Design review of a minibinder for a Klosneuvirinae glucosamine-phosphate N-acetyltransferase

The target was a glucosamine-phosphate N-acetyltransferase from Klosneuvirinae, or possibly one domain of it.

Target sequence: MSVYTVSELQKSDYYHGFLQLLEQLTTVCANEITYQAFSDQFDKFKSKVFVVKENGQVIGTAALLVEEKFIHKLASVGHIEDVVVSQEYRDKGIGKLLINHCVEYAKNNGCYKVILNCAEKNIEFYKKCGFTNKNVEMSIYLH

Starting binder, 64 residues: MLIREIELQGIKVEVSRNEDFELLLLSFEDKNGDKRMESAAASEENLDKMIKILDAEIKEMLSQ

The two are predicted to dock like this:
């Protein structure tokens, strides 16, 4: 039986399907991103990117930004973004594992809460991960 | 909760378990001083596998 382990993204994951996995989530244009462009973005990335691999390929990912604040006695807020599990690997607990890892990481890094936004169809999934529905997302698109 | 401390390739690794999420956690400081954490679903079988995986990763990190 396979064990799924959550670890941090590495530059070599450019060759292990990471950008291709993200295309299951939204527009990436992975075939237009060179290794050097990926590496440069990696070096300036402020979020932690967590991955799950199977047979050396990335099959799940989630990102976590730890946002420092002055409120709540200088605590931080964790923001979960870009959660995707490969369609082939759904219903194996990988999504919950990634979310639980993000929450634990945030807890260990000074966060007093973790927040995210999700489509309505995913509300029950995140409730099973321990989240409660609180506010609504407001956005302005700038292009 | 901390379970124990182990050493992999000269690096101290903390083994802990979070009961609320049923996670095993391996926490360590890499050669650059950055704090890293890896996790898996809690079971005794997974702990042995996690340790083997992390040992290989640390060995590779130290060879770079």
């Amino acid at each position: 039986m396979s064990v799924y382990t959550v670890s941090e993204l590495q530059k070599s994951d450019y060759y292990h399907g990471f950008l291709q996995l993200l295309e299951q989530l939204t527009t990436v244009c992975a075939n237009e991103i060179t290794y050097q462009a990926f590496s440069d973005q990696f070096d300036k990335f402020k979020s932690k990117v967590f991955v799950v691999k199977e047979n050396g390929q990335v099959i799940g990912t989630a990102a976590l930004l730890v946002e420092e604040k002055f409120i709540h006695k200088l605590a931080s807020v964790g923001h979960i973004e870009d959660v995707v599990v490969s369609q082939e690997y759904r219903d194996k607990g990988i999504g919950k594992l990634l979310i639980n890892h993000c929450v634990e990481y945030a807890k260990n890094n000074g966060c007093y809460k973790v927040i995210l936004n999700c489509a309505e169809k995913n509300i029950e999934f995140y409730k099973k991960c321990g989240f409660t529905n609180k506010n609504v997302e407001m956005s302005i698109y700038l292009h | 909760m901390l379970i124990r401390e182990i050493e992999l390739q000269g690096i101290k690794v903390e083994v802990s378990r979070n009961e609320d999420f049923e996670l095993l956690l391996l926490s360590f400081e890499d050669k650059n001083g950055d704090k890293r954490m890896e996790s898996a679903a809690a079971s005794e079988e997974n702990l042995d596998k996690m340790i083997k995986i992390l040992d290989a990763e640390i060995k590779e990190m130290l060879s770079q």

The site combined the target's N-terminal stretch, from M1 to E8, with a neighbouring helical face that included N100, H101, E104 and Y105. The binder laid its fourth strand along the N-terminal stretch, with a backbone hydrogen bond from its S39 to the target's V6. Its sheet and an adjoining loop covered the target helix, while its own helix met the target's V3.

All structures were generated by a model and all binding effects were predicted from them, with nothing measured. Each step made one or more replacements in the incumbent, the best binder up to that point.

Step 1 was M50→F, in the binder's helix, where methionine only grazed the target's T5. Predicted binding was greatly improved, and the variant became the incumbent. Phenylalanine packed against T5 and binder F21 gained a backbone hydrogen bond to target N100, although binder M37 left target H101. The broad, rigid ring probably filled space that the flexible methionine had covered poorly.

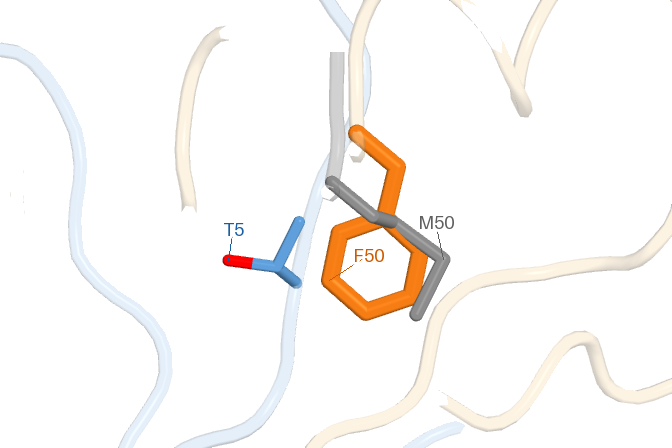
M50→F beside target T5, with the old side chain in gray, the new one in orange and the target in blue. Here and below, any dashes link polar atoms that lie close in one sampled model; only those that persist from model to model count as bonds in the text.

Step 2 combined R17→L in the second strand with E22→K in a loop. Neither old residue had a steady target contact. The variant was predicted to bind more tightly, and both replacements were carried forward. The new residues made no steady contact either, and the hydrogen bond from binder F21 to target N100 disappeared, so the contacts did not explain the gain.

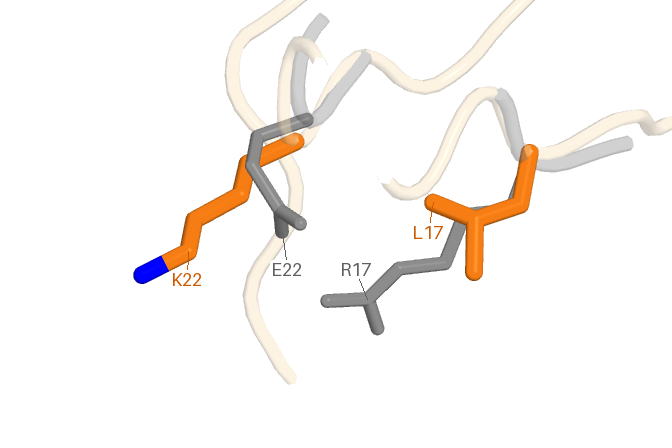
R17→L and E22→K, with no target residue near enough to draw.

Step 3 paired E38→F in the fourth strand with F50→V. The old residues rested on the target's S7 and T5, respectively. Predicted affinity decreased, and the incumbent stayed. Both contacts survived, and binder K35 and M37 even added backbone hydrogen bonds to target Y105 and E8. Valine may have been too small to stand in for the ring, though F38 could also have contributed.

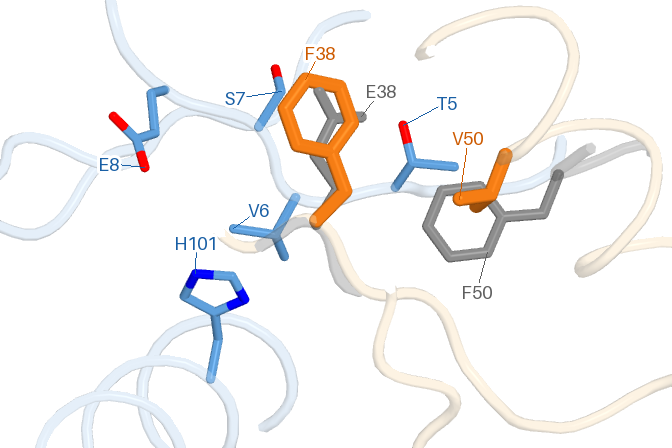
E38→F and F50→V among target T5, V6, S7, E8 and H101.

Step 4 made L23→K in the third strand, where leucine lay against the target's N100. Predicted binding was far weaker, and the replacement was dropped. The model could no longer place the binder with confidence. A likely reason was the cost of burying a charge between the sheet and the target helix, even with the target's acidic E104 nearby.

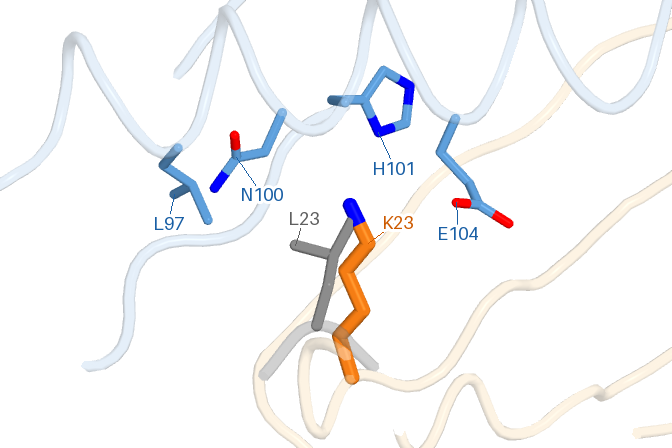
L23→K near target L97, N100, H101 and E104.

Step 5 was F50→M, returning the original residue in place of the ring on the target's T5. Predicted affinity fell sharply, so F50 was retained. Methionine again barely reached T5, and the return of binder M37 to target H101 did not compensate. Phenylalanine had now outperformed methionine as a lone change in both directions, strong support for the value of its packing.

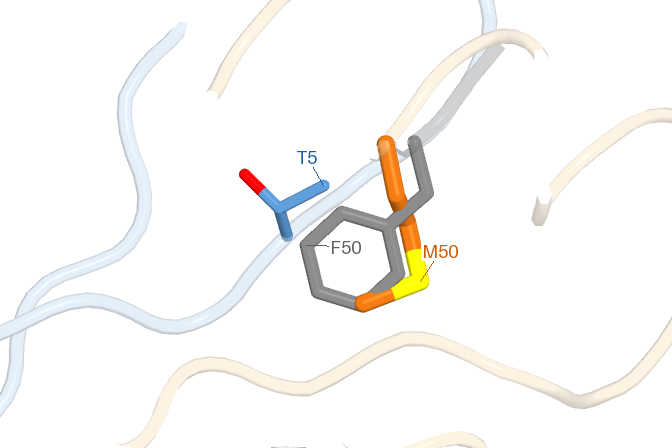
F50→M beside target T5.

Step 6 brought together N18→G, E38→A and F50→Y. Loop residue N18 had hydrogen-bonded to the target's E104, while E38 and F50 lay on target S7 and T5. The variant was predicted to bind much more weakly and was set aside. A38 still met S7, but G18 hardly touched E104 and Y50 shifted to target V3. Binder F21 lost its packing on target N100 and V103, and a new salt bridge from binder E19 to target K107 was not enough. The tyrosine hydroxyl may have displaced the ring, or glycine may have loosened the loop.

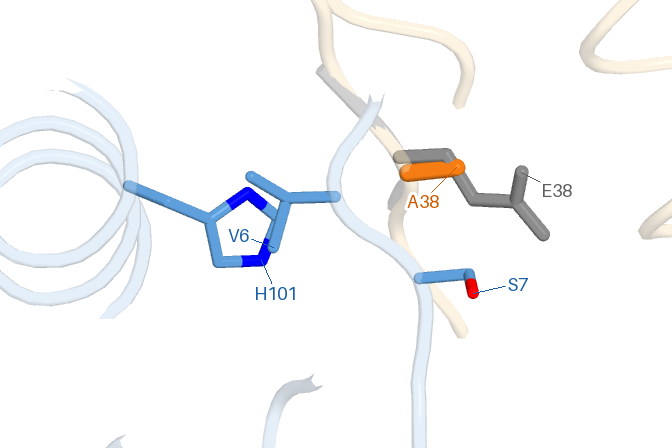
E38→A near target V6, S7 and H101.

Step 7 tested M37→N in the fourth strand, where methionine lay across the target's E104 and Y105. Predicted binding was reduced, and methionine stayed. Asparagine only brushed target V6 and H101. Binder D20 gained a salt bridge to target K107, but binder N18 lost its hydrogen bond to E104. The short, polar side chain seemed unable to supply the reach and nonpolar surface of methionine.

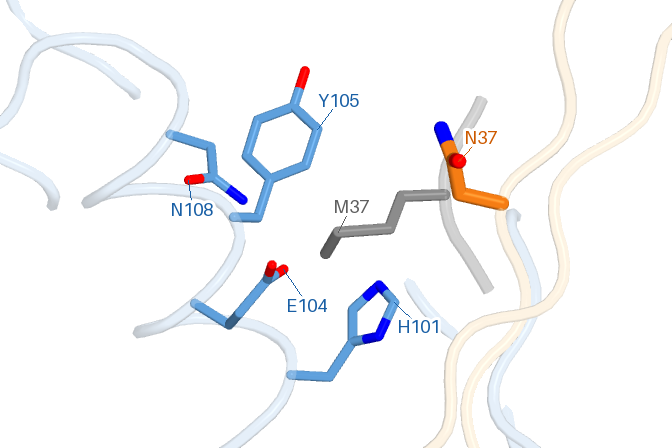
M37→N facing target H101, E104, Y105 and N108.

Step 8 combined S39→E with N46→A and K49→N in the helix. Besides pairing with the target's V6, S39 had packed against and hydrogen-bonded to target H101. N46 and K49 both touched target V3, and K49 also bonded to the backbone of target M1. Predicted binding was greatly reduced, and none of the replacements was kept. No reliable bound arrangement emerged. With the strand and helix contacts disturbed together, this step could not single out a cause.

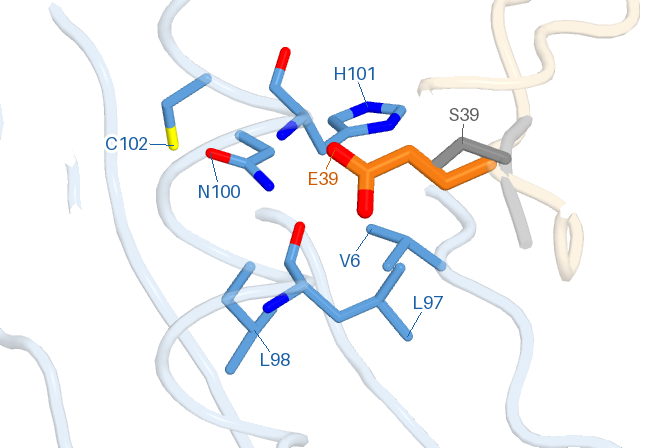
S39→E, overlaid on the incumbent's pose, near target V6, L97, N100 and H101.

Step 9 introduced N18→Y, R36→N and A40→Y. N18 had bonded to the target's E104, and A40 sat against target T5. R36 formed a salt bridge with target E8 while lying near the like charge of target K48. Predicted affinity dropped steeply, leaving the incumbent in place. The binder's position became uncertain. Crowding by either tyrosine and loss of the salt bridge were all plausible causes.

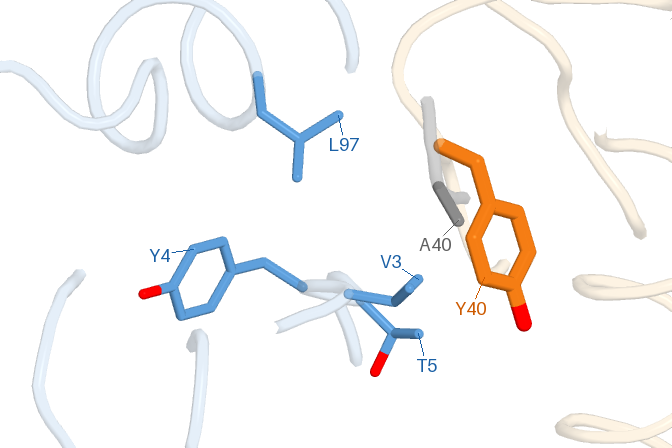
A40→Y near target V3, Y4, T5 and L97.

Step 10 made N46→I, at a helix position that packed against the target's V3. The variant was predicted to bind far more weakly and was discarded. Isoleucine still packed on V3, and binder I53 joined it, so the contacts offered no clear explanation. A more hydrophobic residue was not automatically a better partner for valine.

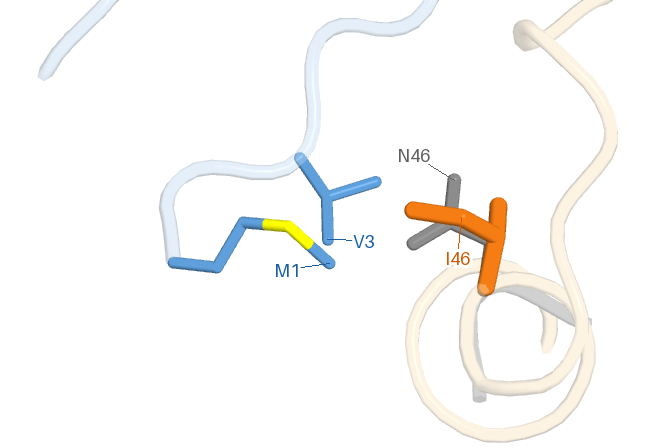
N46→I beside target M1 and V3.

Step 11 paired N18→S with E38→T, changing the residues that bonded to the target's E104 and rested on its S7. Predicted binding was essentially unchanged, and the incumbent stood. S18 barely reached E104, while T38 kept the S7 contact. Binder F21 left target N100 and V103, but binder L23 and M37 gained packing on target E104 and H101. These shifts may have balanced, and the N18 hydrogen bond appeared dispensable.

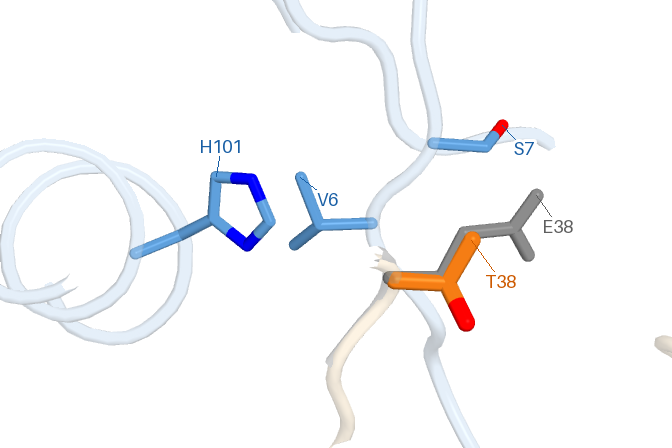
E38→T near target V6, S7 and H101.

Step 12 made S39→E alone, replacing the serine that paired with the target's V6 and bonded to its H101. Predicted binding was much weaker, so serine remained. The model found no convincing complex, showing that this replacement was sufficient for a loss like that in step 8. A longer, charged side chain probably could not fit beside H101 while the two backbones stayed paired.

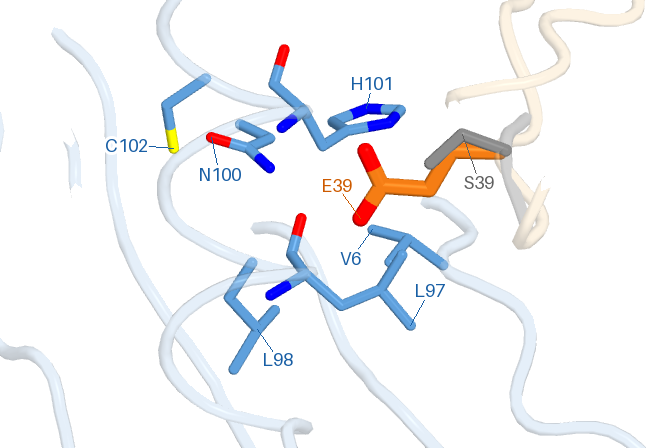
S39→E, superimposed on the incumbent's pose, among target V6, L97, L98, N100, H101 and C102.

Step 13 combined L2→F in the first strand, N18→S, and S27→F in the third strand. Only N18 had a steady contact, its hydrogen bond to the target's E104. Predicted affinity increased, and this variant became the incumbent. F2 made no steady contact, S18 grazed E104 and F27 just reached target N108, while binder M37 regained its packing on target H101. The phenylalanines may have helped indirectly through the binder's sheet, but no replacement could be credited individually.

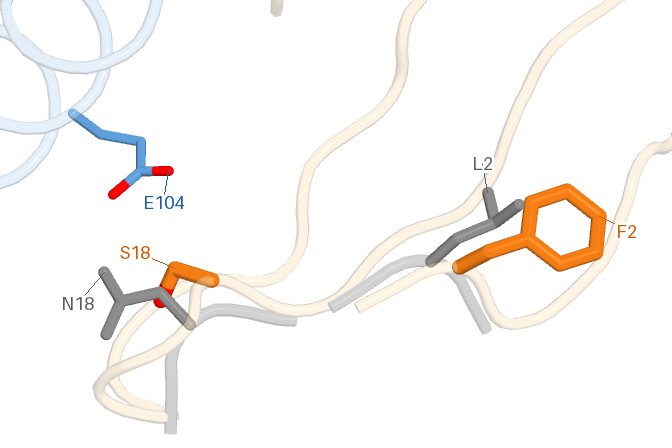
N18→S and L2→F, with target E104 shown.

Step 14 made V15→A in the second strand, N32→H in a loop, and E38→N. The first two positions had no steady target contact, and E38 lay on the target's S7. Predicted binding stayed about the same, and the replacements were not adopted. A15 and H32 remained off the interface, while N38 touched target V6 as well as S7. As in step 11, position 38 seemed not to need a negative charge.

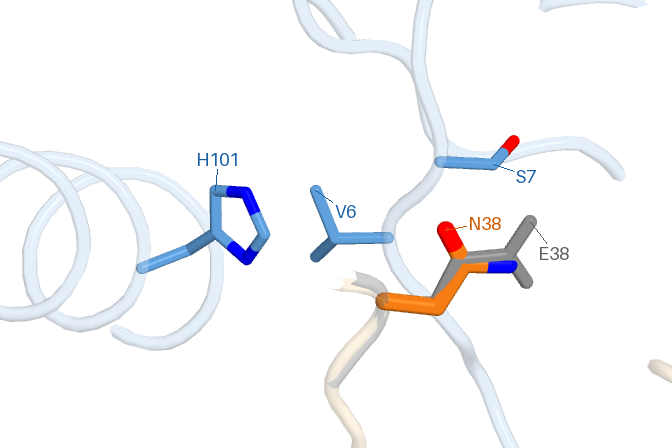
E38→N near target V6, S7 and H101.

Step 15 paired D20→E with L54→V. Loop residue D20 barely touched the target's K107, and helix residue L54 had no steady contact. There was little change in predicted affinity, so the incumbent was kept. The longer E20 formed a salt bridge with K107, and V54 made no steady contact. An exposed ion pair competes with water and may have added little, unless V54 offset a benefit.

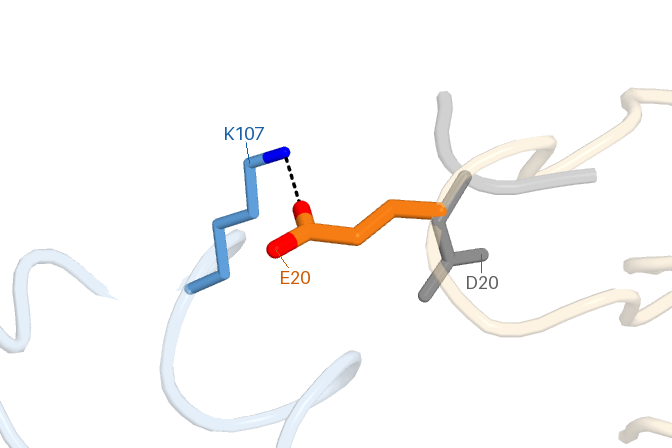
D20→E beside target K107.

Step 16 combined K22→H with M37→Q. K22 skimmed the target's N100, whereas M37 packed on target H101, E104 and Y105. Predicted binding was weaker, and both replacements were dropped. H22 had no steady contact. Q37 kept Y105 and hydrogen-bonded to target N108, but gave up H101 and E104. In line with step 7, trading nonpolar packing for an amide was the likelier cause, though H22 was not tested alone.

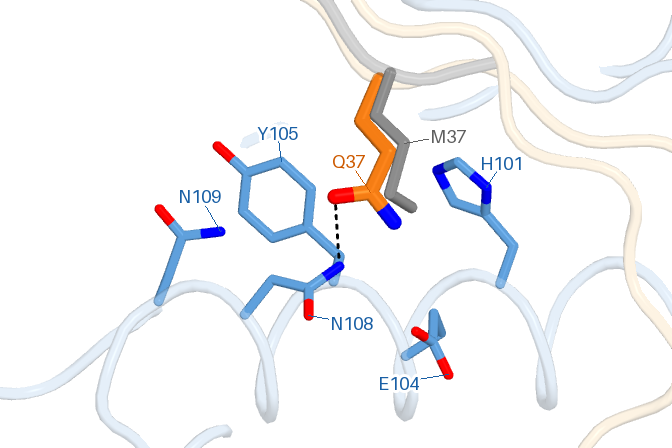
M37→Q among target H101, E104, Y105, N108 and N109.

Step 17 made M37→R and E38→R, at neighbouring positions that covered the target's H101, E104 and Y105 and its S7, respectively. The variant was predicted to bind more weakly and was not retained. R37 packed on H101 and Y105 and formed a salt bridge with E104. R38 formed another with target E8, but binder R36 lost its own. The second bridge thus only replaced an existing one, and the first may not have repaid the cost of moving a charge into methionine's place.

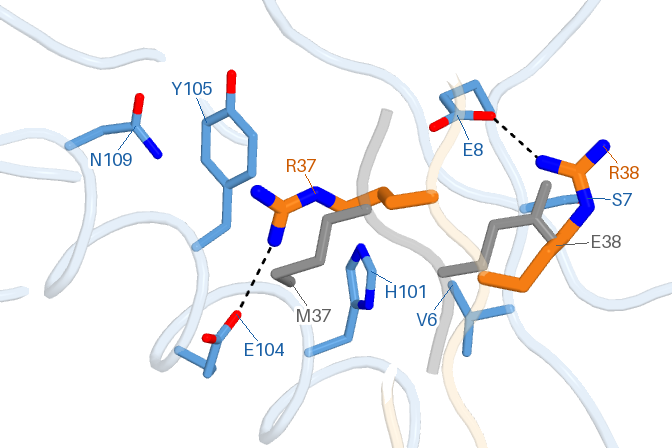
M37→R and E38→R near target S7, E8, H101, E104 and Y105.

Step 18 brought together L25→Y in the third strand, E38→S and F50→N. The old residues packed on the target's E104, S7 and T5, in that order. Predicted affinity decreased greatly, and the incumbent held. Y25 stayed on E104, but S38 only brushed target V6 and H101, and N50 barely met target V3. Binder S39 lost its packing on H101, and binder K49 its bond to target M1. Removing F50 was the leading suspect given step 5, though the other replacements may have added to the loss.

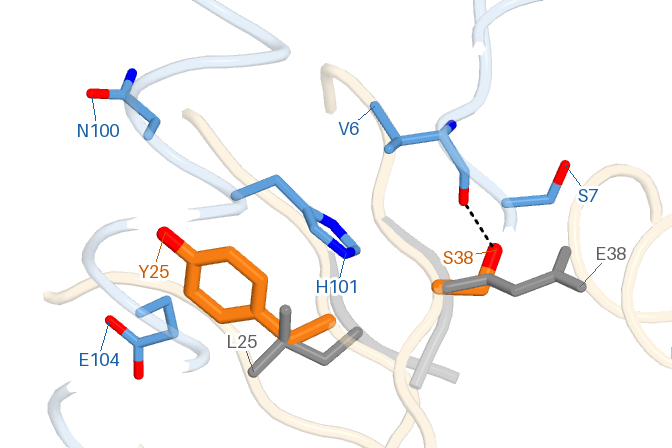
E38→S and L25→Y near target V6, S7, N100, H101 and E104.

Step 19 paired S39→Y with K49→L. S39 had bonded to the target's V6 and H101, while K49 touched target V3 and bonded to the backbone of target M1. Predicted binding was severely reduced, and the variant was rejected. The model gave no trustworthy placement for it. Tyrosine probably overfilled the space that had also excluded glutamate, and leucine could not have supplied lysine's side-chain hydrogen bond.

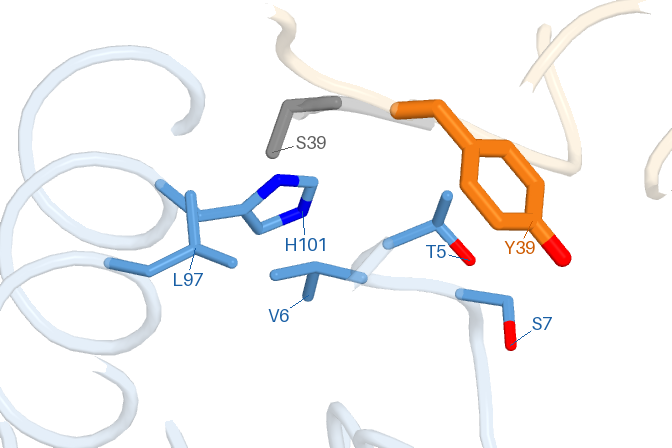
S39→Y, overlaid on the incumbent's pose, near target T5, V6, S7, L97 and H101.

The best design overall came from step 13 and carried L2→F, R17→L, N18→S, E22→K, S27→F and M50→F. It had a confidently modelled interface and was predicted to bind far more tightly than the starting binder.

Final binder: MFIREIELQGIKVEVSLSEDFKLLLLFFEDKNGDKRMESAAASEENLDKFIKILDAEIKEMLSQ

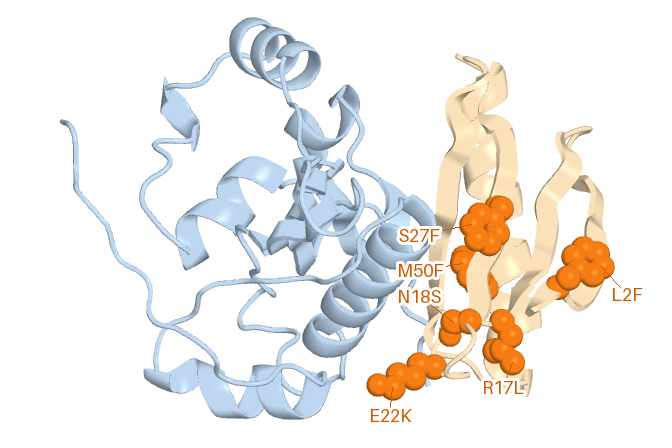
The whole final complex, with the target in pale blue, the binder in pale orange and side chains that differ from the start as orange spheres.

Overall, the predictions favored a binder strand paired with the target's V6, with close packing on either side. Binder position 39 was best left as a small serine able to bond to target H101, and position 50 as phenylalanine on target T5, which binder A40 and I53 also touched. Against the target helix, the predictions favored nonpolar side chains: binder L23 on N100 and E104, and binder M37 across H101, E104 and Y105. Binder N46 was preferred to isoleucine beside target V3. Binder L25, R36 and K49 maintained contacts with target E104, E8 and M1, respectively, but were never changed alone, so their importance was less certain. Binder positions 18, 20 and 38 accepted some polar alternatives.

The changes to avoid, by these predictions, were a large or charged residue at binder position 39, lysine at 23, polar or charged substitutes at 37, and loss of the phenylalanine at 50. Added salt bridges and hydrogen bonds did not make up for disturbing that packing in any variant tried.